# Reading a nanobody interface with a DUF5519 family protein

The target is a bacterial protein of the DUF5519 family, or possibly one domain of it. The site is a patch of strands and adjoining loops, bearing histidines, aromatic rings and charges of both signs.

Target sequence: MSNLKLNLVTALERIPGITHQPWPERDDGFSTIHFHDREIAHFHNFNEIDLRLGRRLIKQEKLTPPTDSIHHPKRSANSQFLEMRFTQTQDIQRIVHLVKLLTGMAGA

Starting nanobody (VHH): QVQLVESGGALVQPGGSLRLSCAASGFTVSDVPSRWYRQAPGKEREWVAGMPSDPDDKSYEDSVKGRFTISRDDARNTVYLQMNSLKPEDTAVYYCNVLIRREYWGQGTQVTVSS

Residues are numbered sequentially along each chain, without an antibody numbering scheme. Every structure here, and every verdict on whether binding rises, falls or holds, comes from computation rather than measurement. Each variant alters the binder and is compared with the incumbent, the best design so far, which at first is the starting nanobody.

## CDR2 and the histidine cluster

Problem: How would you characterise the impact of Pro52→Ala + Asp57→Tyr on the bound state?

Solution: It is predicted to be greatly destabilised. In the incumbent, CDR2's Pro52 rests against the target's Phe30 and His42, while Asp57 hydrogen-bonds to the target's His42, His44 and His72. The variant has no reliable bound model, and the blame cannot be divided between its substitutions.

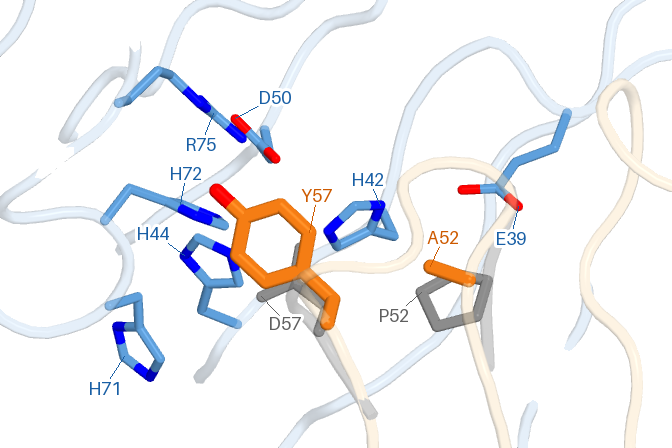
Pro52→Ala + Asp57→Tyr, overlaid on the starting pose near His42, His44 and His72, with old side chains gray, new ones orange and target residues blue. Only one of the repeated predictions is pictured each time, with dashes for its possible hydrogen bonds; only those that persist from model to model count as bonds in the text.

Problem: Frankly, is Asp57→Met bad news for predicted binding?

Solution: Yes, predicted binding suffers badly, and no convincing complex emerges. Methionine is greasy and a poor hydrogen-bond acceptor. The target's three histidines seem to need the carboxylate, even though it lies near the target's like-charged Asp50.

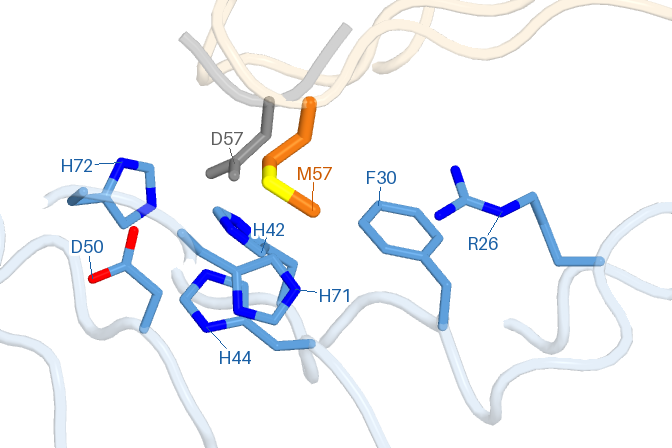
Asp57→Met with the target's His42, His44, Asp50 and His72.

Problem: Is the Met51→Tyr variant predicted to bind less well than the incumbent?

Solution: Yes, far weaker binding is predicted. Met51, in CDR2, has no consistent contact with the target, yet its replacement leaves the placement of the binder uncertain. Contacts do not explain this; perhaps the bulky ring disturbs the loop's shape.

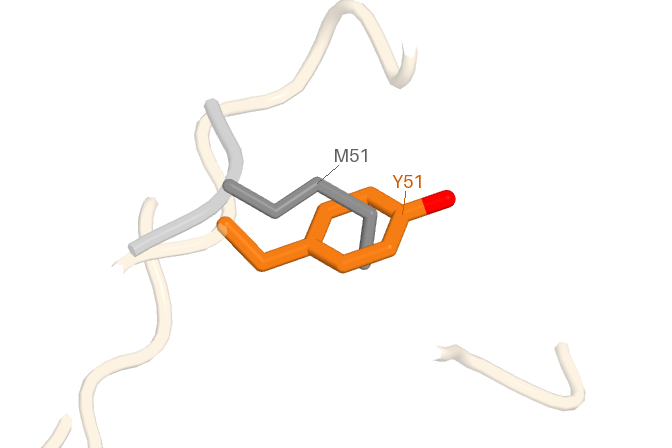
Met51→Tyr, with no target residue near enough to draw.

## CDR3 and the interface rim

Problem: True or false: Asp56→Glu + Arg101→Ser is predicted to strengthen binding to the target.

Solution: True, predicted binding improves, and this variant becomes the incumbent. In CDR2, Asp56 only grazes the target's His72, whereas the longer glutamate reaches it with a hydrogen bond. In CDR3, Arg101 gives up a salt bridge to the target's Asp37 and hydrogen bonds to Gln21 and His36, leaving a serine that merely brushes Gln21 and Asp37. The binder's framework Tyr37 also gains contact with the target's Glu25. Neither substitution can be credited alone.

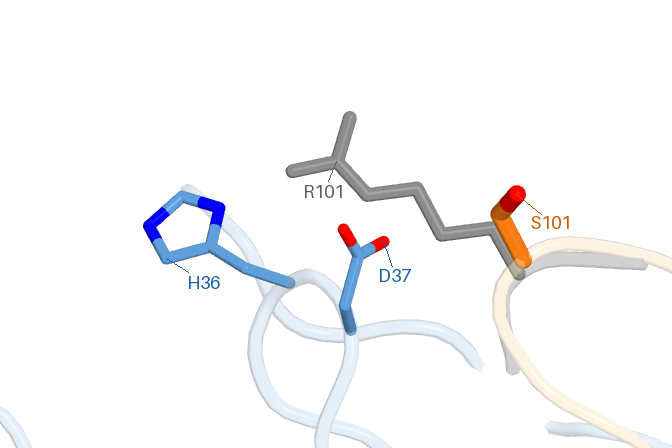
Arg101→Ser beside the target's His36 and Asp37.

Problem: What does Ile100→Ala do to the bound state?

Solution: It is predicted to stabilise it, so the alanine is carried forward. Both side chains sit against the target's Asp37, but the binder's neighbouring Ser101 now hydrogen-bonds to that aspartate through both backbone and side chain. A smaller residue plausibly lets CDR3 settle closer.

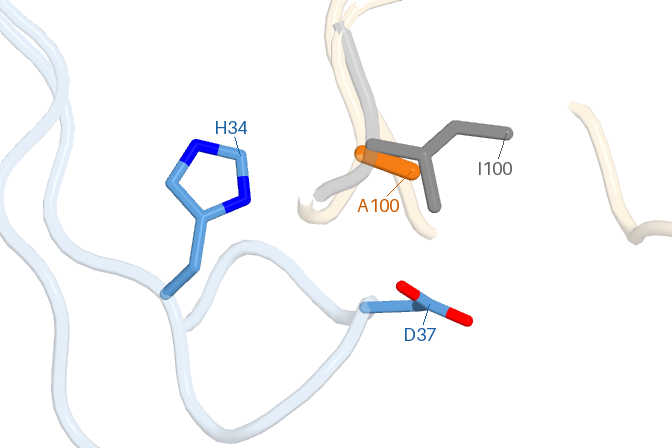
Ile100→Ala beside the target's His34 and Asp37.

## The central strands and surrounding loops

Problem: Is Asp57→Tyr, on its own, bad news for computed binding?

Solution: Yes, the computed loss is large. The ring lies against the target's Phe30, His42, His44, His71 and His72, but all three of the aspartate's hydrogen bonds vanish. Broader packing apparently cannot replace well-matched polar chemistry.

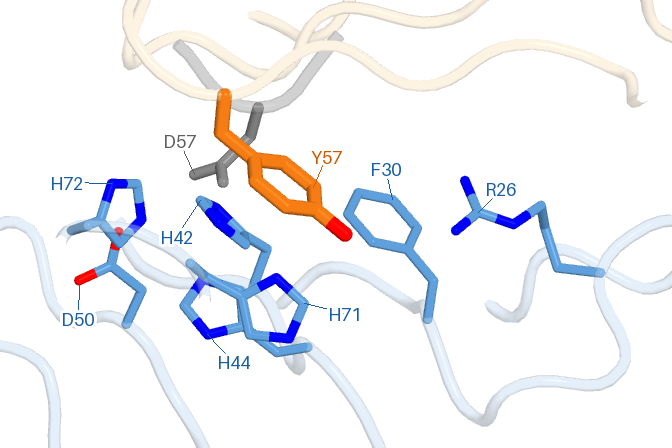
Asp57→Tyr among the target's Phe30, His42, His44, His71 and His72.

Problem: Would the Ser53→Asn variant be expected to bind less well than the incumbent?

Solution: No; better binding is expected, and this variant takes over as incumbent. CDR2's Ser53 hydrogen-bonds to the target's Glu39 through backbone and side chain. Asparagine keeps the backbone bond, while its amide bonds to the backbone of Glu39 and to His42, and it packs against Glu39 and Phe81. A longer side chain that both donates and accepts seems suited to bridging these target strands.

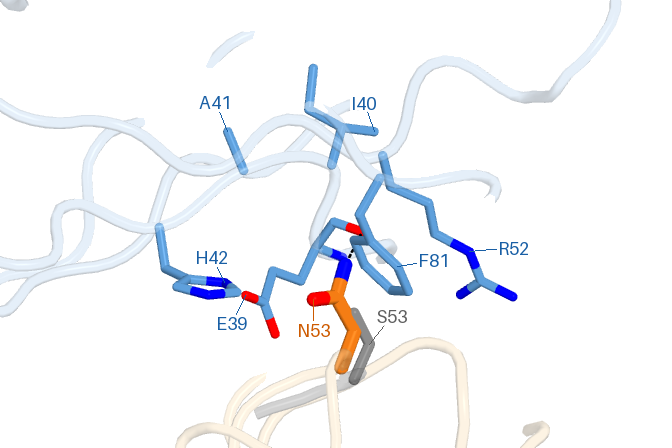
Ser53→Asn with the target's Glu39, His42 and Phe81.

Problem: True or false: Asp57→Thr + Leu99→Thr strengthens modelled binding.

Solution: False; predicted binding gets much weaker. Thr57 makes only glancing contact with the target's histidines. In CDR3, Leu99 lies across the target's Gln21, Trp23 and His34, and threonine loses Trp23. The binder's Asn53 also loses its bond to His42, and Glu56 its packing on His72. Earlier variants cast suspicion on position 57, but either substitution could contribute.

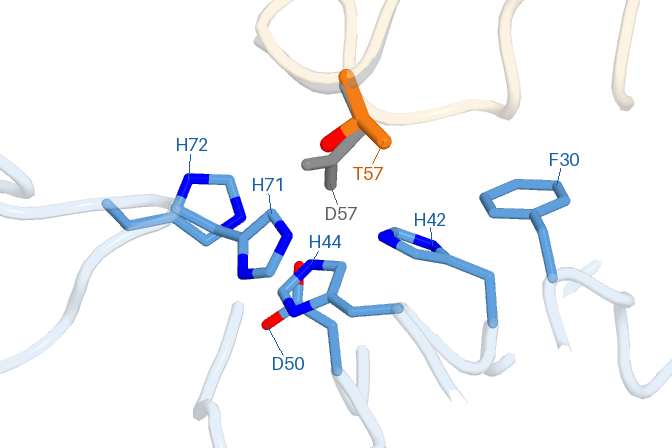
Asp57→Thr with the target's Phe30, His42, His44 and His72.

Problem: How would you characterise the impact of Pro52→Ser on the bound state?

Solution: The model has it strongly destabilised. Serine still touches the target's His42 but loses Phe30. The binder's Asn53 no longer bonds to His42, and Glu56 stops packing on His72. Proline probably both supplies a nonpolar surface and holds CDR2 in shape for its neighbours.

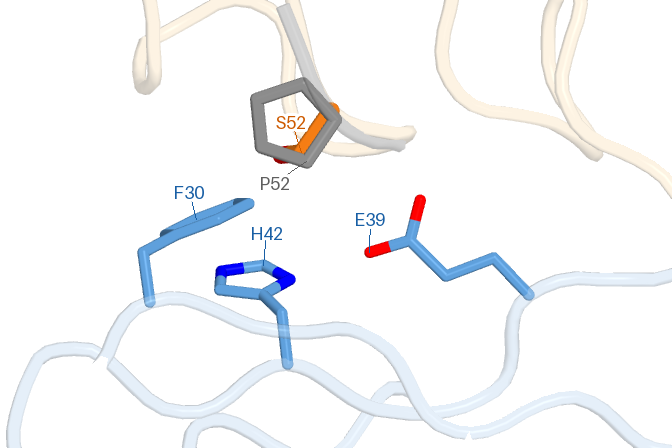
Pro52→Ser with the target's Phe30, Glu39 and His42.

Problem: Honestly, is Pro52→Tyr + Leu99→Phe bad news?

Solution: Yes, predicted binding drops sharply, with no dependable bound arrangement. Aromatic rings replace the binder residues that meet the target's Phe30 and His42 on one side and Gln21, Trp23 and His34 on the other. Crowding is plausible, though this pair cannot show where.

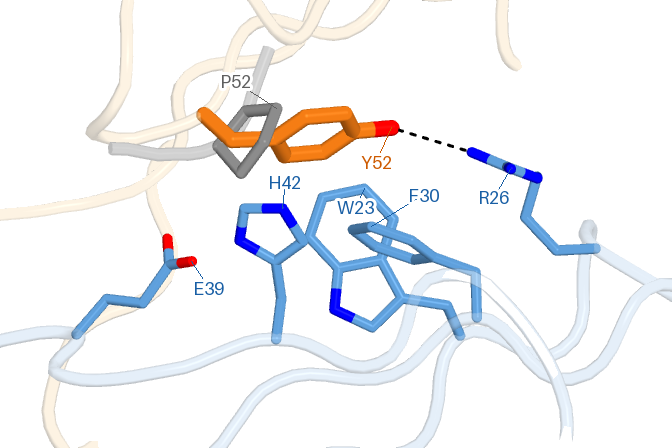
Pro52→Tyr with the target's Trp23, Phe30 and His42.

Problem: Is weaker binding predicted for the Ser59→Glu variant?

Solution: Yes, much weaker binding is predicted. CDR2's Ser59 hydrogen-bonds to the target's Arg26. Glutamate might seem a natural partner for arginine, but it only leans against it and forms no salt bridge, while the binder's Asn53 loses its bond to His42. The longer side chain may lack room to pair properly.

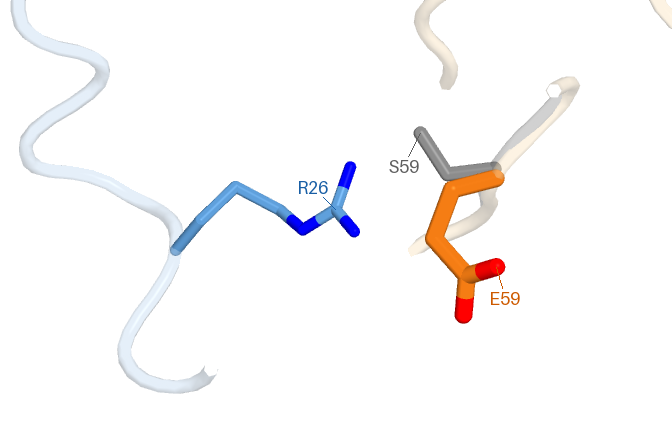
Ser59→Glu beside the target's Arg26.

Problem: True or false: Pro33→Ala + Pro52→Arg strengthens computed binding.

Solution: False; binding is predicted to be far weaker, and the complex cannot be modelled with confidence. CDR1's Pro33 nestles among the target's Trp23, Thr32, His34 and Glu39, and alanine offers less surface there. Arginine puts a long, charged chain where Pro52 meets the target's Phe30. Since Pro52→Ser is already costly alone, the role of Pro33 stays unresolved.

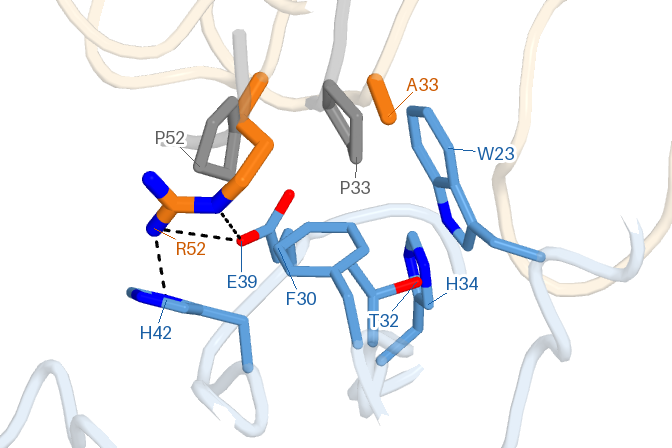
Pro33→Ala + Pro52→Arg with the target's Trp23, Phe30, His34 and His42.

## Contacts across the three CDRs

Problem: How does Leu99→Phe alone affect the bound state?

Solution: It is predicted to be destabilised, though less severely than when Pro52→Tyr comes with it. Phenylalanine retains the target's Gln21 and His34 but loses Trp23, just as threonine does. Leucine's shape, more than hydrophobicity alone, seems to be what reaches all three.

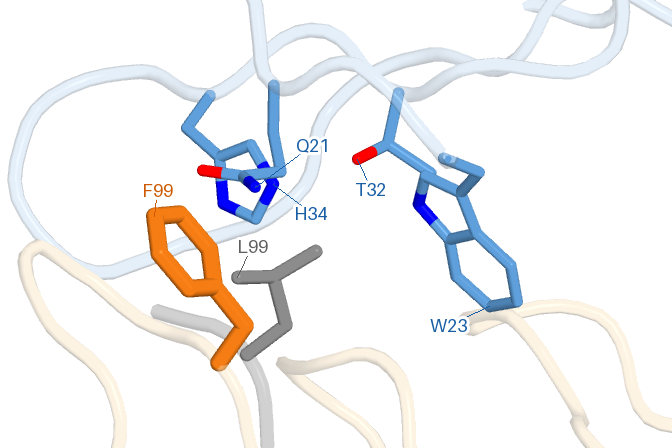
Leu99→Phe with the target's Gln21, Trp23 and His34.

Problem: Is Ala100→Ser bad news for modelled binding?

Solution: No, the prediction is neutral news, and the incumbent keeps its alanine. Serine trades packing on the target's Asp37 for a hydrogen bond to that residue's backbone. Meanwhile the binder's Ser101 loses its backbone bond to Asp37, and the binder's Asp31 its salt bridge to the target's Arg38. Gains and losses appear to cancel.

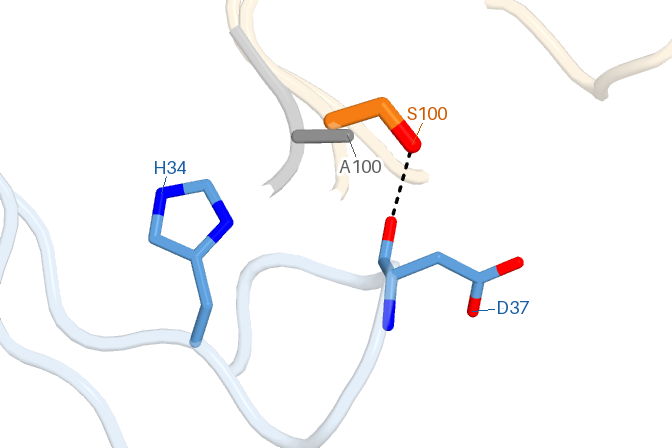
Ala100→Ser beside the target's His34 and Asp37.

Problem: Would the Asp54→Tyr variant be expected to bind less well than the incumbent?

Solution: Yes, far weaker binding is expected. CDR2's Asp54 forms a salt bridge with the target's Arg75 and touches Phe81, although the target's Asp50 is close by. Tyrosine removes that repulsion and packs on His72, Arg75 and Phe81, but forfeits the salt bridge. Three other binder–target contacts also go: Ser30 to Arg52, Tyr37 to Glu25 and Asn53 to His42. The bulkier ring may shift the whole fit.

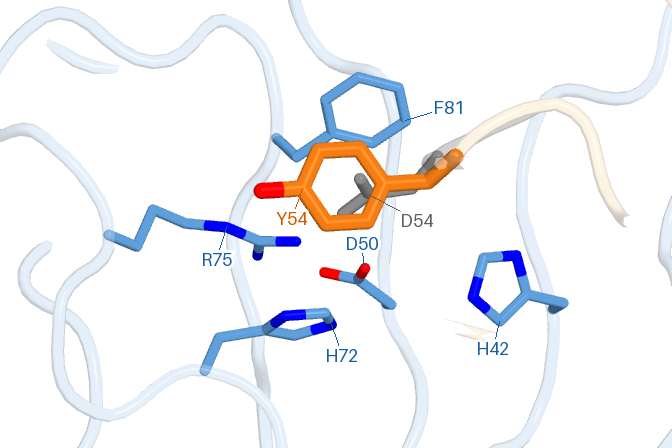
Asp54→Tyr with the target's Asp50, His72, Arg75 and Phe81.

Problem: True or false: Arg35→Glu is predicted to strengthen binding.

Solution: False; computed binding falls steeply, and no trustworthy pose remains. CDR1's Arg35 lies against the target's Trp23, a good partner for a flat, positive group. Glutamate presumably loses that interaction and may also repel the target's nearby Glu25.

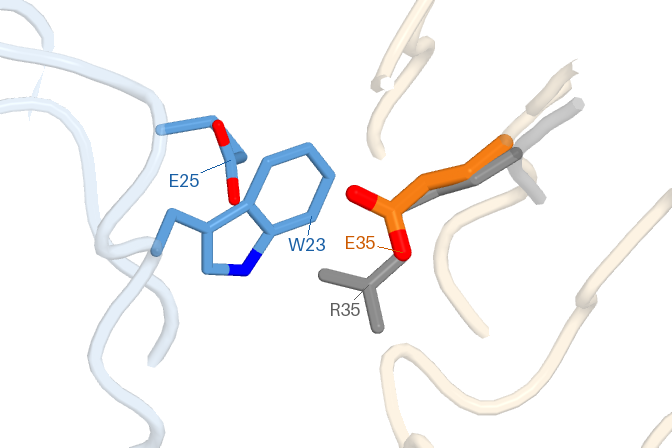
Arg35→Glu with the target's Trp23 and Glu25.

Problem: How would you characterise the impact of Asp57→Pro on the bound state?

Solution: It is predicted to be severely destabilised, with the binder's position left uncertain. Proline's side chain cannot hydrogen-bond to the target's His42, His44 or His72, and it constrains the backbone. Like methionine, tyrosine and threonine, it lacks the carboxylate that seems to anchor this spot.

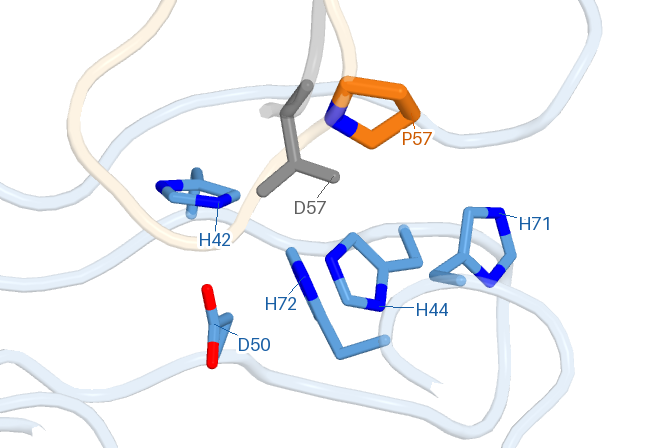
Asp57→Pro, overlaid on the incumbent's pose near the target's His42, His44 and His72.

## The assembled interface

The best design carries Ser53→Asn + Asp56→Glu + Ile100→Ala + Arg101→Ser. It is predicted to bind far better than the starting nanobody, and its interface is modelled with confidence.

Final sequence: QVQLVESGGALVQPGGSLRLSCAASGFTVSDVPSRWYRQAPGKEREWVAGMPNDPEDKSYEDSVKGRFTISRDDARNTVYLQMNSLKPEDTAVYYCNVLASREYWGQGTQVTVSS

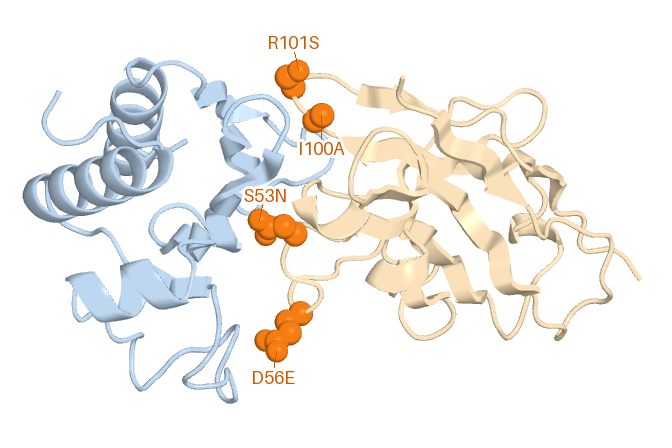
The final complex, with the target pale blue, the binder pale orange and the side chains that differ from the start as orange spheres.

## What this target wants from a binder

The predictions favor a CDR2 rich in compact, polar side chains. Binder position 57 calls for aspartate facing the target's His42, His44 and His72, and position 54 for aspartate facing Arg75, despite the target's Asp50 near both. Pro52 meets the target's Phe30, Asn53 links Glu39 to His42, and Ser59 bonds to Arg26. Glu56 reaches His72, though its benefit is seen only together with Ser101.

Around the target's Trp23, the models favor the binder's Arg35 and Leu99. The binder's Pro33 also packs there, and its Ser30 and Asp31 engage the target's Arg52, with Asp31 also meeting Arg38 and Glu39, but none of these three is tested alone. Beside the target's Asp37, a small residue is preferred at binder position 100, either alanine or serine, with Ser101 supplying hydrogen bonds.

The predictions argue against aromatic rings at binder positions 51, 54, 57 and 99, against glutamate at 35 or 59, and against replacing Pro52 or Asp57. Above all, they favor preserving the CDR2 hydrogen-bond network over trading it for extra packing.